The target is an SCP2 domain-containing protein from Bacillota.

Target sequence: MRRLKALGVRVLLWFLGRGACACARLDSRVAAEVAGWAEGQRLCLRIGSAGPAMALAKEGGRLRFLGLRTVPEADLVIHFKHLEGALPVFLGQQSIAGAYAQRRMTLRGDLTFAMSVVRVLLITEAYLFPGIITRRIMQRVPRREVSMGRVYLRTLLPT

Starting binder sequence: SKIGAIIAKNALKFALMLVSVKDKEEKKITEKAIKKVEKKKKASDALKIAIDNLEYLVKYYKKKGDKELEAYLKIILNMVKEVLKELQ

Computed backbone of the complex, before any changes:
């Protein structure tokens, strides 16, 4: 039971991290957010103390997927306390912004950077998990500038 | 396009990883689907094989009441369907 949940979340975190990198190339709003980040800024999304994680960084002016891992000295940590609280987010049943508003996760780091990262992940989530975000949890789903198919193609292909 | 065939194969590999934790028979079925995808020249044919197998798996786990695995497989299925739509 817990092994399948951890494996499933690892797959979904892979899509979220790779998808953010794809959106940074394909969606003007994500590109603008990343353009405003300082070179070398790192963020990590993690579950519990030893559970699944993923990391992103701005390197060479671009958003780079660092892998399903934590990284030292991350400028922002998005932390879910346990796997069961994270699953609705990664199954696309609740947005990341909604989870934060409902205290299902914490943000540690510079607030301006944190809000920029949340906006990037919200847009990415809208491409990856369409029709799962409900009105009760989030009133507005970000409009897609390009097709979901283009984002999925970029997400799934080697970089 | 050749890109679609690569995606069909990778989508089935993700599904394979998930079902292998639960069921030996569904693992074998998915392995056979991967082999069929590898033989296809047309991206649309490869993607349709992946979709057929994923739809089978979603239905199978829905009937078993495995809501969690059903949900993971539905996400993969939606991704492949959107890729097929984009390439058509």
């Amino acid at each position: 039971m817990r092994r399948l949940k951890a494996l499933g979340v690892r797959v979904l975190l892979w899509f979220l991290g790779r998808g953010a990198c794809a959106c940074a190339r394909l969606d003007s709003r994500v590109a603008a957010e990343v353009a405003g980040w300082a070179e070398g800024q790192r963020l990590c999304l993690r579950i519990g103390s030893a559970g699944p994680a993923m990391a992103l960084a701005k390197e060479g002016g671009r958003l780079r997927f660092l892998g399903l891992r934590t990284v030292p000295e991350a400028d922002l940590v998005i932390h879910f306390k346990h796997l069961e609280g994270a699953l609705p987010v990664f199954l696309g049943q609740q947005s990341i912004a909604g989870a934060y508003a409902q205290r299902r996760m914490t943000l540690r780091g510079d607030l301006t950077f944190a809000m920029s990262v949340v906006r990037v992940l919200l847009i990415t989530e809208a491409y990856l998990f369409p029709g799962i975000i409900t009105r009760r949890i989030m009133q507005r789903v970000p409009r897609r500038e390009v097709s979901m198919g283009r984002v999925y193609l970029r997400t799934l292909l080697p970089t | 396009s050749k890109i679609g065939a690569i995606i069909a194969k990778n989508a089935l590999k993700f599904a394979l990883m998930l079902v292998s934790v639960k069921d030996k028979e569904e693992k074998k079925i998915t392995e056979k689907a991967i082999k069929k995808v590898e033989k296809k020249k047309k991206a649309s044919d490869a993607l349709k094989i992946a979709i057929d197998n994923l739809e089978y798996l979603v239905k199978y786990y829905k009937k078993k009441g495995d809501k969690e695995l059903e949900a993971y497989l539905k996400i993969i299925l939606n991704m492949v369907k959107e890729v097929l739509k984009e390439l058509q």

All structures and binding outcomes described here come from computation rather than experiment.

## Candidate 1: Position 79

The M79K variant was predicted to bind worse than the starting design. M79, in the binder's fourth helix, had packed against target F15 and Y152, whereas the variant could not be docked with confidence. Lysine is similarly long and flexible, but its charged tip was probably costly to bury between aromatic rings.

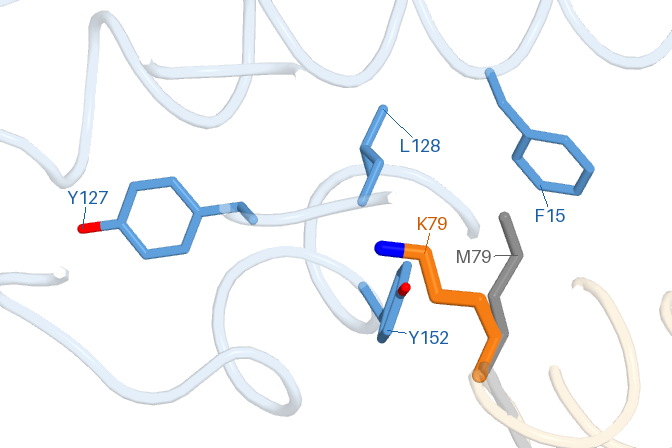
M79K overlaid on the earlier pose near target F15 and Y152, with the old side chain gray, the new one orange and target residues blue. Each close-up shows one of several predicted models, with close polar atoms joined by dashes; the text counts only contacts that most of the models share.

## Candidate 2: Both contact helices

Together, I7W, F14P and E86M weakened predicted affinity. In the binder's first helix, I7 had touched target L153 and L156, and F14 had covered target V11, W14 and F15. In the fourth, E86 had hydrogen-bonded to target S147, a bond methionine is poorly equipped to make. No reliable complex emerged, and no single mutation could be blamed.

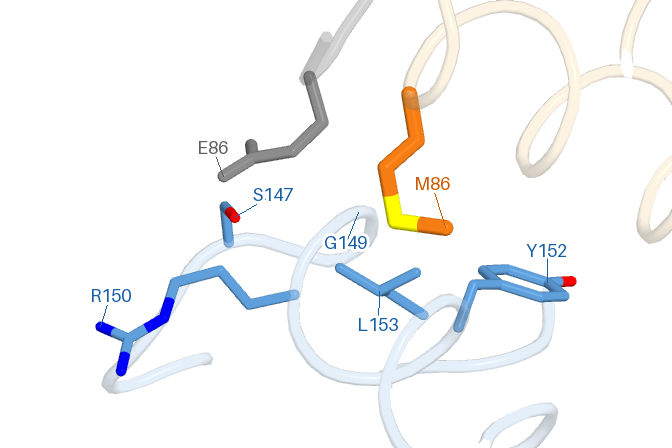
E86M beside target S147, G149 and R150.

## Candidate 3: Along the fourth helix

The combination of E68R, Y72W and M79I was computed to lower affinity, leaving the binding mode uncertain. Arginine brought positive charge to a position facing target K5. Tryptophan added bulk where tyrosine had lain against target G8, L12 and L91, and isoleucine shortened the reach toward target F15 and Y152. Any of these could have contributed.

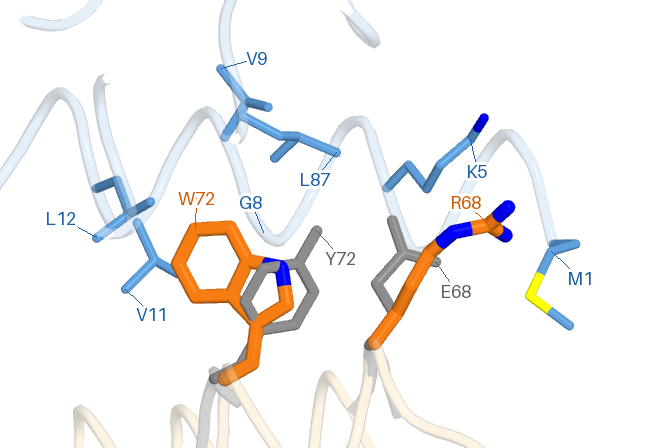
Y72W and E68R near target K5, G8 and L12.

## Candidate 4: Position 18

The predicted effect of L18V on binding was detrimental. Leucine had reached from the binder's first helix to target L7; with valine, no dependable pose was found. Valine is equally nonpolar but shorter and less favorable in helices, so reach or helix stability may have suffered.

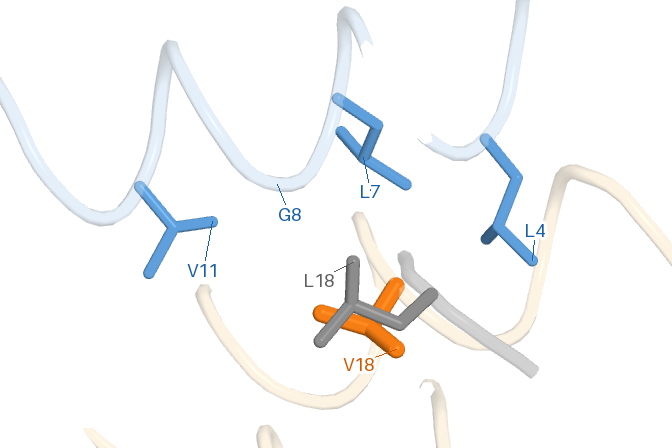
L18V near target L7 and V11.

## Candidate 5: Charges on the fourth helix

E68Q, A71R and E82A jointly weakened modelled binding, and the binder's placement became unclear. These mutations removed the acid beside target K5, put a long cation where alanine had grazed target L91, and trimmed away packing against target M148 and Y152. Each also made the binder more positive, possibly a drawback against this arginine-rich target.

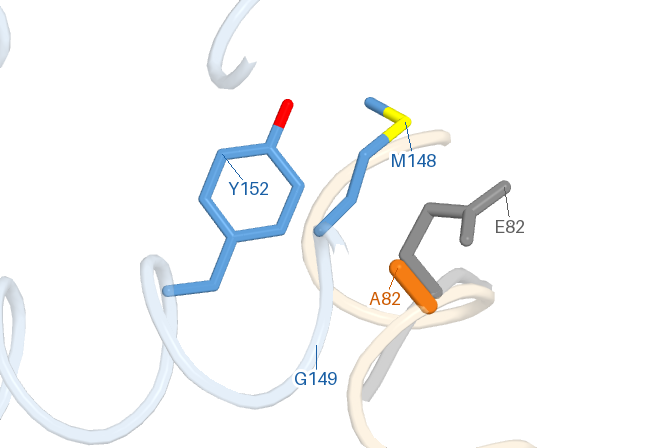
E82A beside target M148 and Y152.

## Candidate 6: Resizing nonpolar side chains

A variant carrying I7A, M79F and V83I was expected to bind worse. Alanine offered less surface to target L153 and L156, while the larger residues at binder positions 79 and 83 faced target F15, Y152 and L153. With no trustworthy pose, gaps and crowding remained only possible explanations. The starting design was still the current lead.

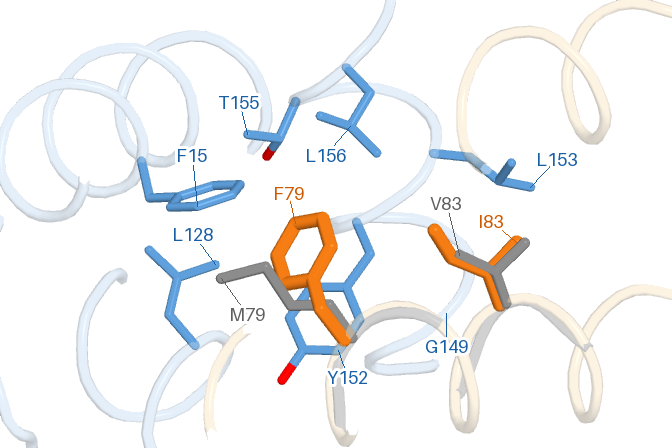
M79F and V83I near target F15, Y152 and L153.

## Candidate 7: The first and third helices

I6T, F14P and N53V together improved predicted affinity. T6 met target P158, where isoleucine had made no lasting contact. P14 retained only target V11 of phenylalanine's partners, but binder L18 gained V11 and binder I76 gained target F15. Position 53, in the third helix, stayed off the interface.

The smaller proline may have let the helices settle differently, although it had also appeared in the weaker candidate 2 and was never tested alone. All three mutations were carried forward.

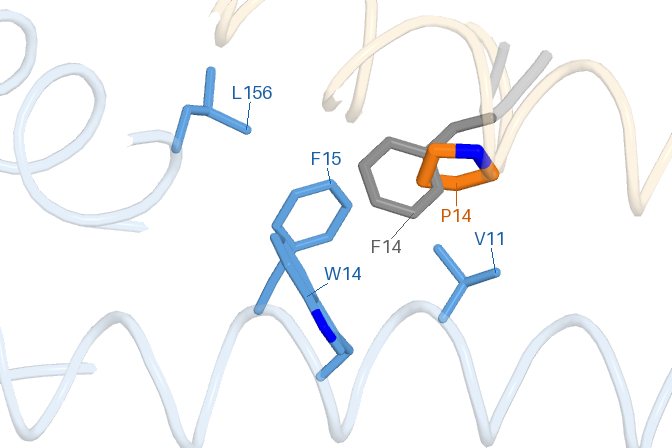
F14P facing target V11, W14 and F15.

## Candidate 8: Position 7

I7V was computed to be strongly affinity-enhancing and became part of the current lead. Valine kept isoleucine's contacts with target L156 and L157 but gave up L153. Binder T6 gained target L157, while binder L87 lost its packing on target L153. Removing one methylene may have allowed a snugger fit, though the contacts alone did not explain so large a gain.

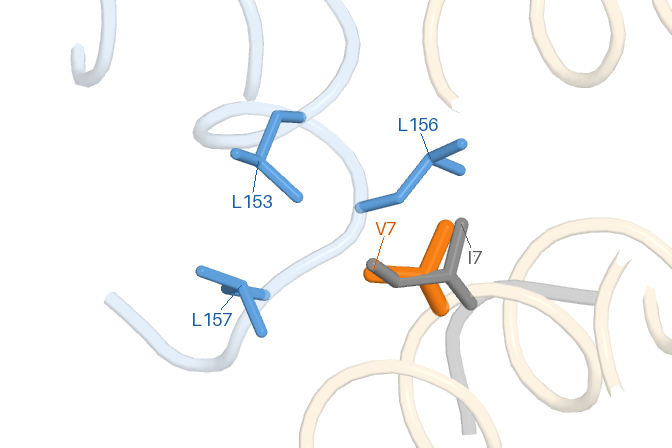
I7V beside target L153, L156 and L157.

## Candidate 9: The first helix and a loop

The modelled effect of N10L, K22Y and D66S was severely detrimental, with no convincing complex. Binder N10 had packed on target L156 and hydrogen-bonded to its backbone, a bond leucine's side chain cannot form. Binder K22 and the loop residue D66 had only brushed target L4, making position 10 a plausible but unproven cause.

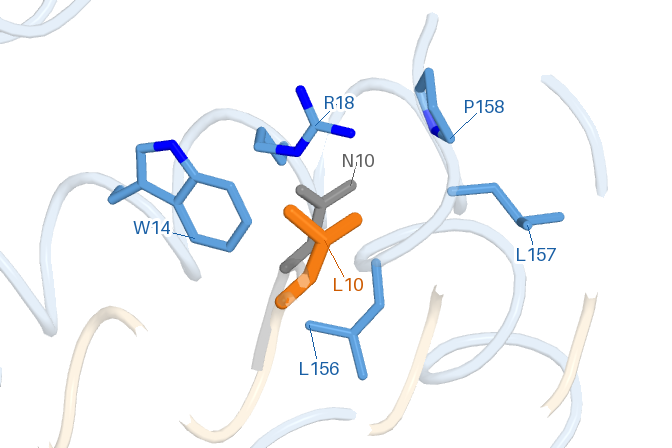
N10L near target W14 and L156.

## Candidate 10: Amides and a shorter branch

I3Q, I75V, E82Q and E86N greatly weakened predicted binding and left the pose unresolved. Binder I3 had lightly touched target L153 and L157, and I75 had skimmed target L12, L91 and F129. The two glutamates had made firmer contacts, spanning target S147 to R150 and Y152. Neutralizing them near R150 may have cost electrostatic attraction.

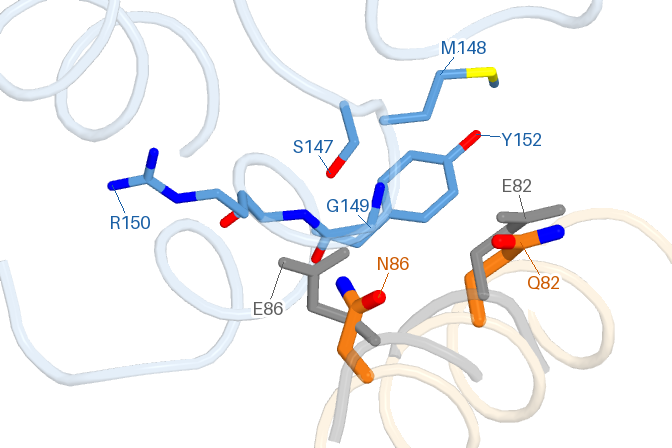
E86N and E82Q near target S147, M148, R150 and Y152.

## Candidate 11: Position 10

The N10M variant was predicted to bind worse than the current lead. Methionine still packed on target L156 and also reached target W14, but the backbone hydrogen bond disappeared, as did binder Y72's contact with target L4. Added nonpolar contact apparently could not replace a well-placed polar bond, consistent with candidate 9.

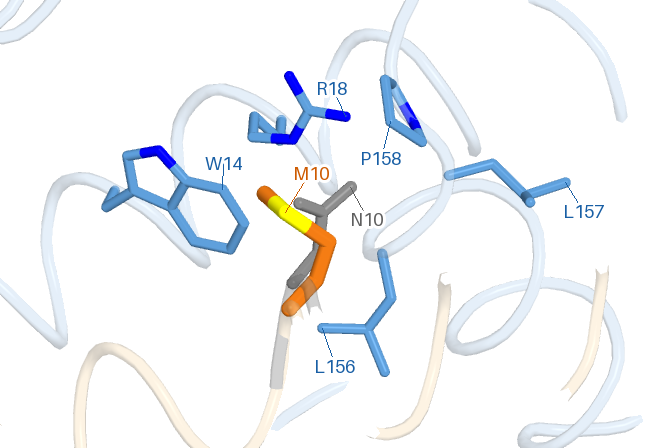
N10M beside target W14 and L156.

## Candidate 12: Smaller side chains

P14G, L18A, D66N and E68D sharply reduced computed affinity, and no pose was well supported. Glycine and alanine removed carbon that had rested on target V11 and L7, probably leaving gaps. Binder position 66 had scarcely met target L4, while aspartate shortened the acid that had formed a salt bridge with target K5.

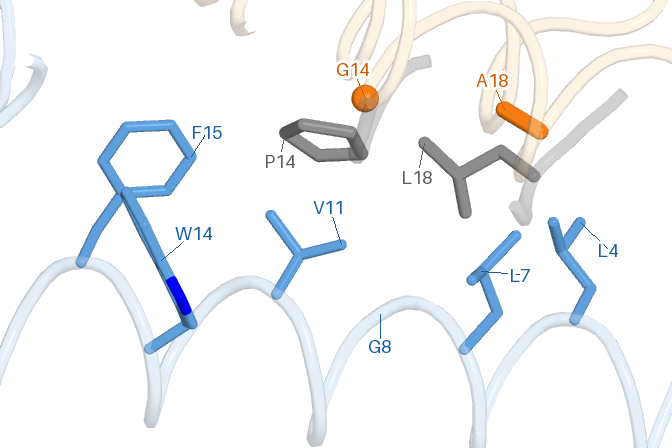
L18A and P14G near target L7 and V11.

## Candidate 13: Larger side chains

The set P14M, L18M, V21I and V83E was modelled as strongly affinity-lowering, without a credible docked structure. The first three mutations reshaped the surface facing target L7 and V11. V83E put a charge where valine had packed on target Y152 and L153, likely an expensive burial, though its share of the loss was not isolated.

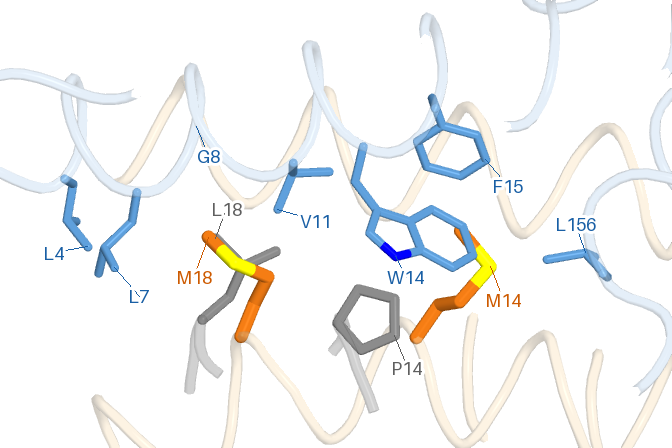
P14M and L18M near target L7, V11 and W14.

## Candidate 14: Polar substitutions

The predicted effect of L18T, E68K, Y72K and M79S was highly unfavorable, and the binding arrangement became uncertain. Threonine and serine put hydroxyls against target L7 and V11, and F15 and Y152, respectively. K68 reversed the charge facing target K5, and K72 replaced a ring spanning target L4, G8, L87 and L91. Much of the nonpolar contact was probably compromised.

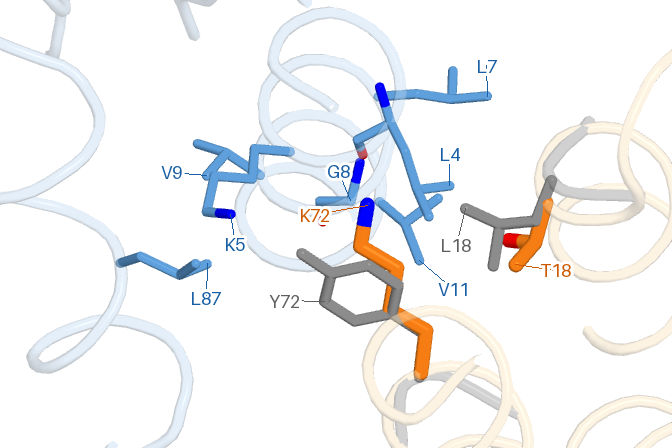
Y72K and L18T overlaid on the earlier pose near target L4, L7, G8 and V11.

## Candidate 15: The end of the fourth helix

E82Q, E86D and L87V markedly weakened expected binding. Q82 preserved packing on target M148 and Y152. D86 kept the hydrogen bond to target S147 but no longer reached R150, and binder V87 lost leucine's faint touch on target L153. Farther away, binder T6 lost target L157, and Y72 lost target L4 and L87. Keeping the hydrogen bond was apparently insufficient.

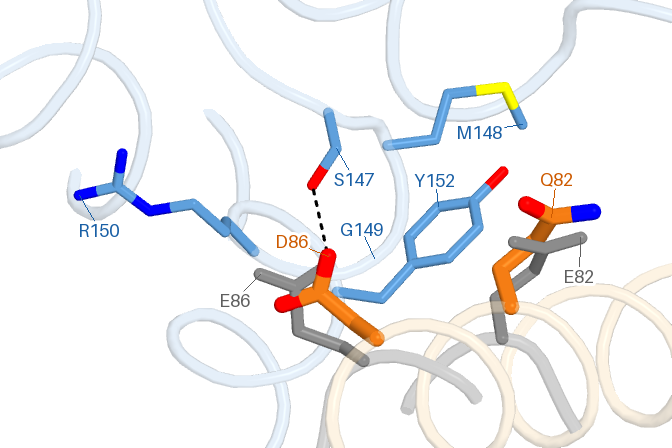
E86D and E82Q near target S147, M148, R150 and Y152.

## Candidate 16: Around the target's first helix

The variant with M17F, V21A, D66P and E68S was predicted to bind better, and all four mutations were retained. F17 extended methionine's contact with target L7 to R10 and V11, while A21 drew back from L7. P66 packed on target M1 and L4, where aspartate had hardly reached L4.

S68 gave up the salt bridge to target K5, and binder Y72 lost target L4, L87 and L91. The new ring packing may have outweighed these losses. The salt bridge was evidently dispensable here, which cautioned against blaming position 68 alone for earlier declines.

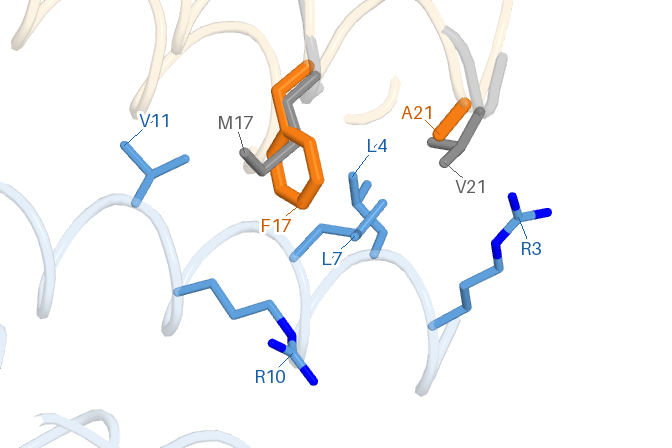
M17F and V21A near target L7, R10 and V11.

## What the predictions favored

Candidate 16 was the best design overall, with a confidently modelled interface and far better predicted binding than the start. It carried I6T, I7V, F14P, M17F, V21A, N53V, D66P and E68S.

Final binder sequence: SKIGATVAKNALKPALFLVSAKDKEEKKITEKAIKKVEKKKKASDALKIAIDVLEYLVKYYKKKGPKSLEAYLKIILNMVKEVLKELQ

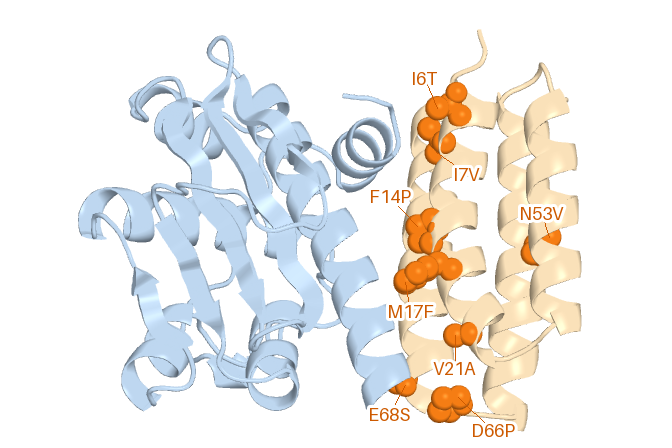
The final complex, with the target pale blue, the binder pale orange and side chains that differ from the start as orange spheres.

The predictions favored closely fitted nonpolar packing from two binder helices. On the first, compact T6 and V7 met the target's L156 to P158 segment, while P14, aromatic F17 and L18 covered the face bearing target L7 and V11. Loop residue P66 and nearby L69 rested on target L4. On the fourth helix, Y72 lay over target G8 and L12, and nonpolar I75, I76, M79 and V83 covered target F15, F129, Y152 and L153.

The favored polar residues were an asparagine at binder position 10, bonding to the backbone of target L156, and glutamates at 82 and 86, the latter long enough to reach both target S147 and R150. Single mutations argued against lysine at 79, valine at 18 and methionine at 10. Combined mutations suggested, less firmly, avoiding charge at 72 or 83, shorter or neutral residues at 86, and either alanine or tryptophan at 7, where valine gave the clearest predicted gain.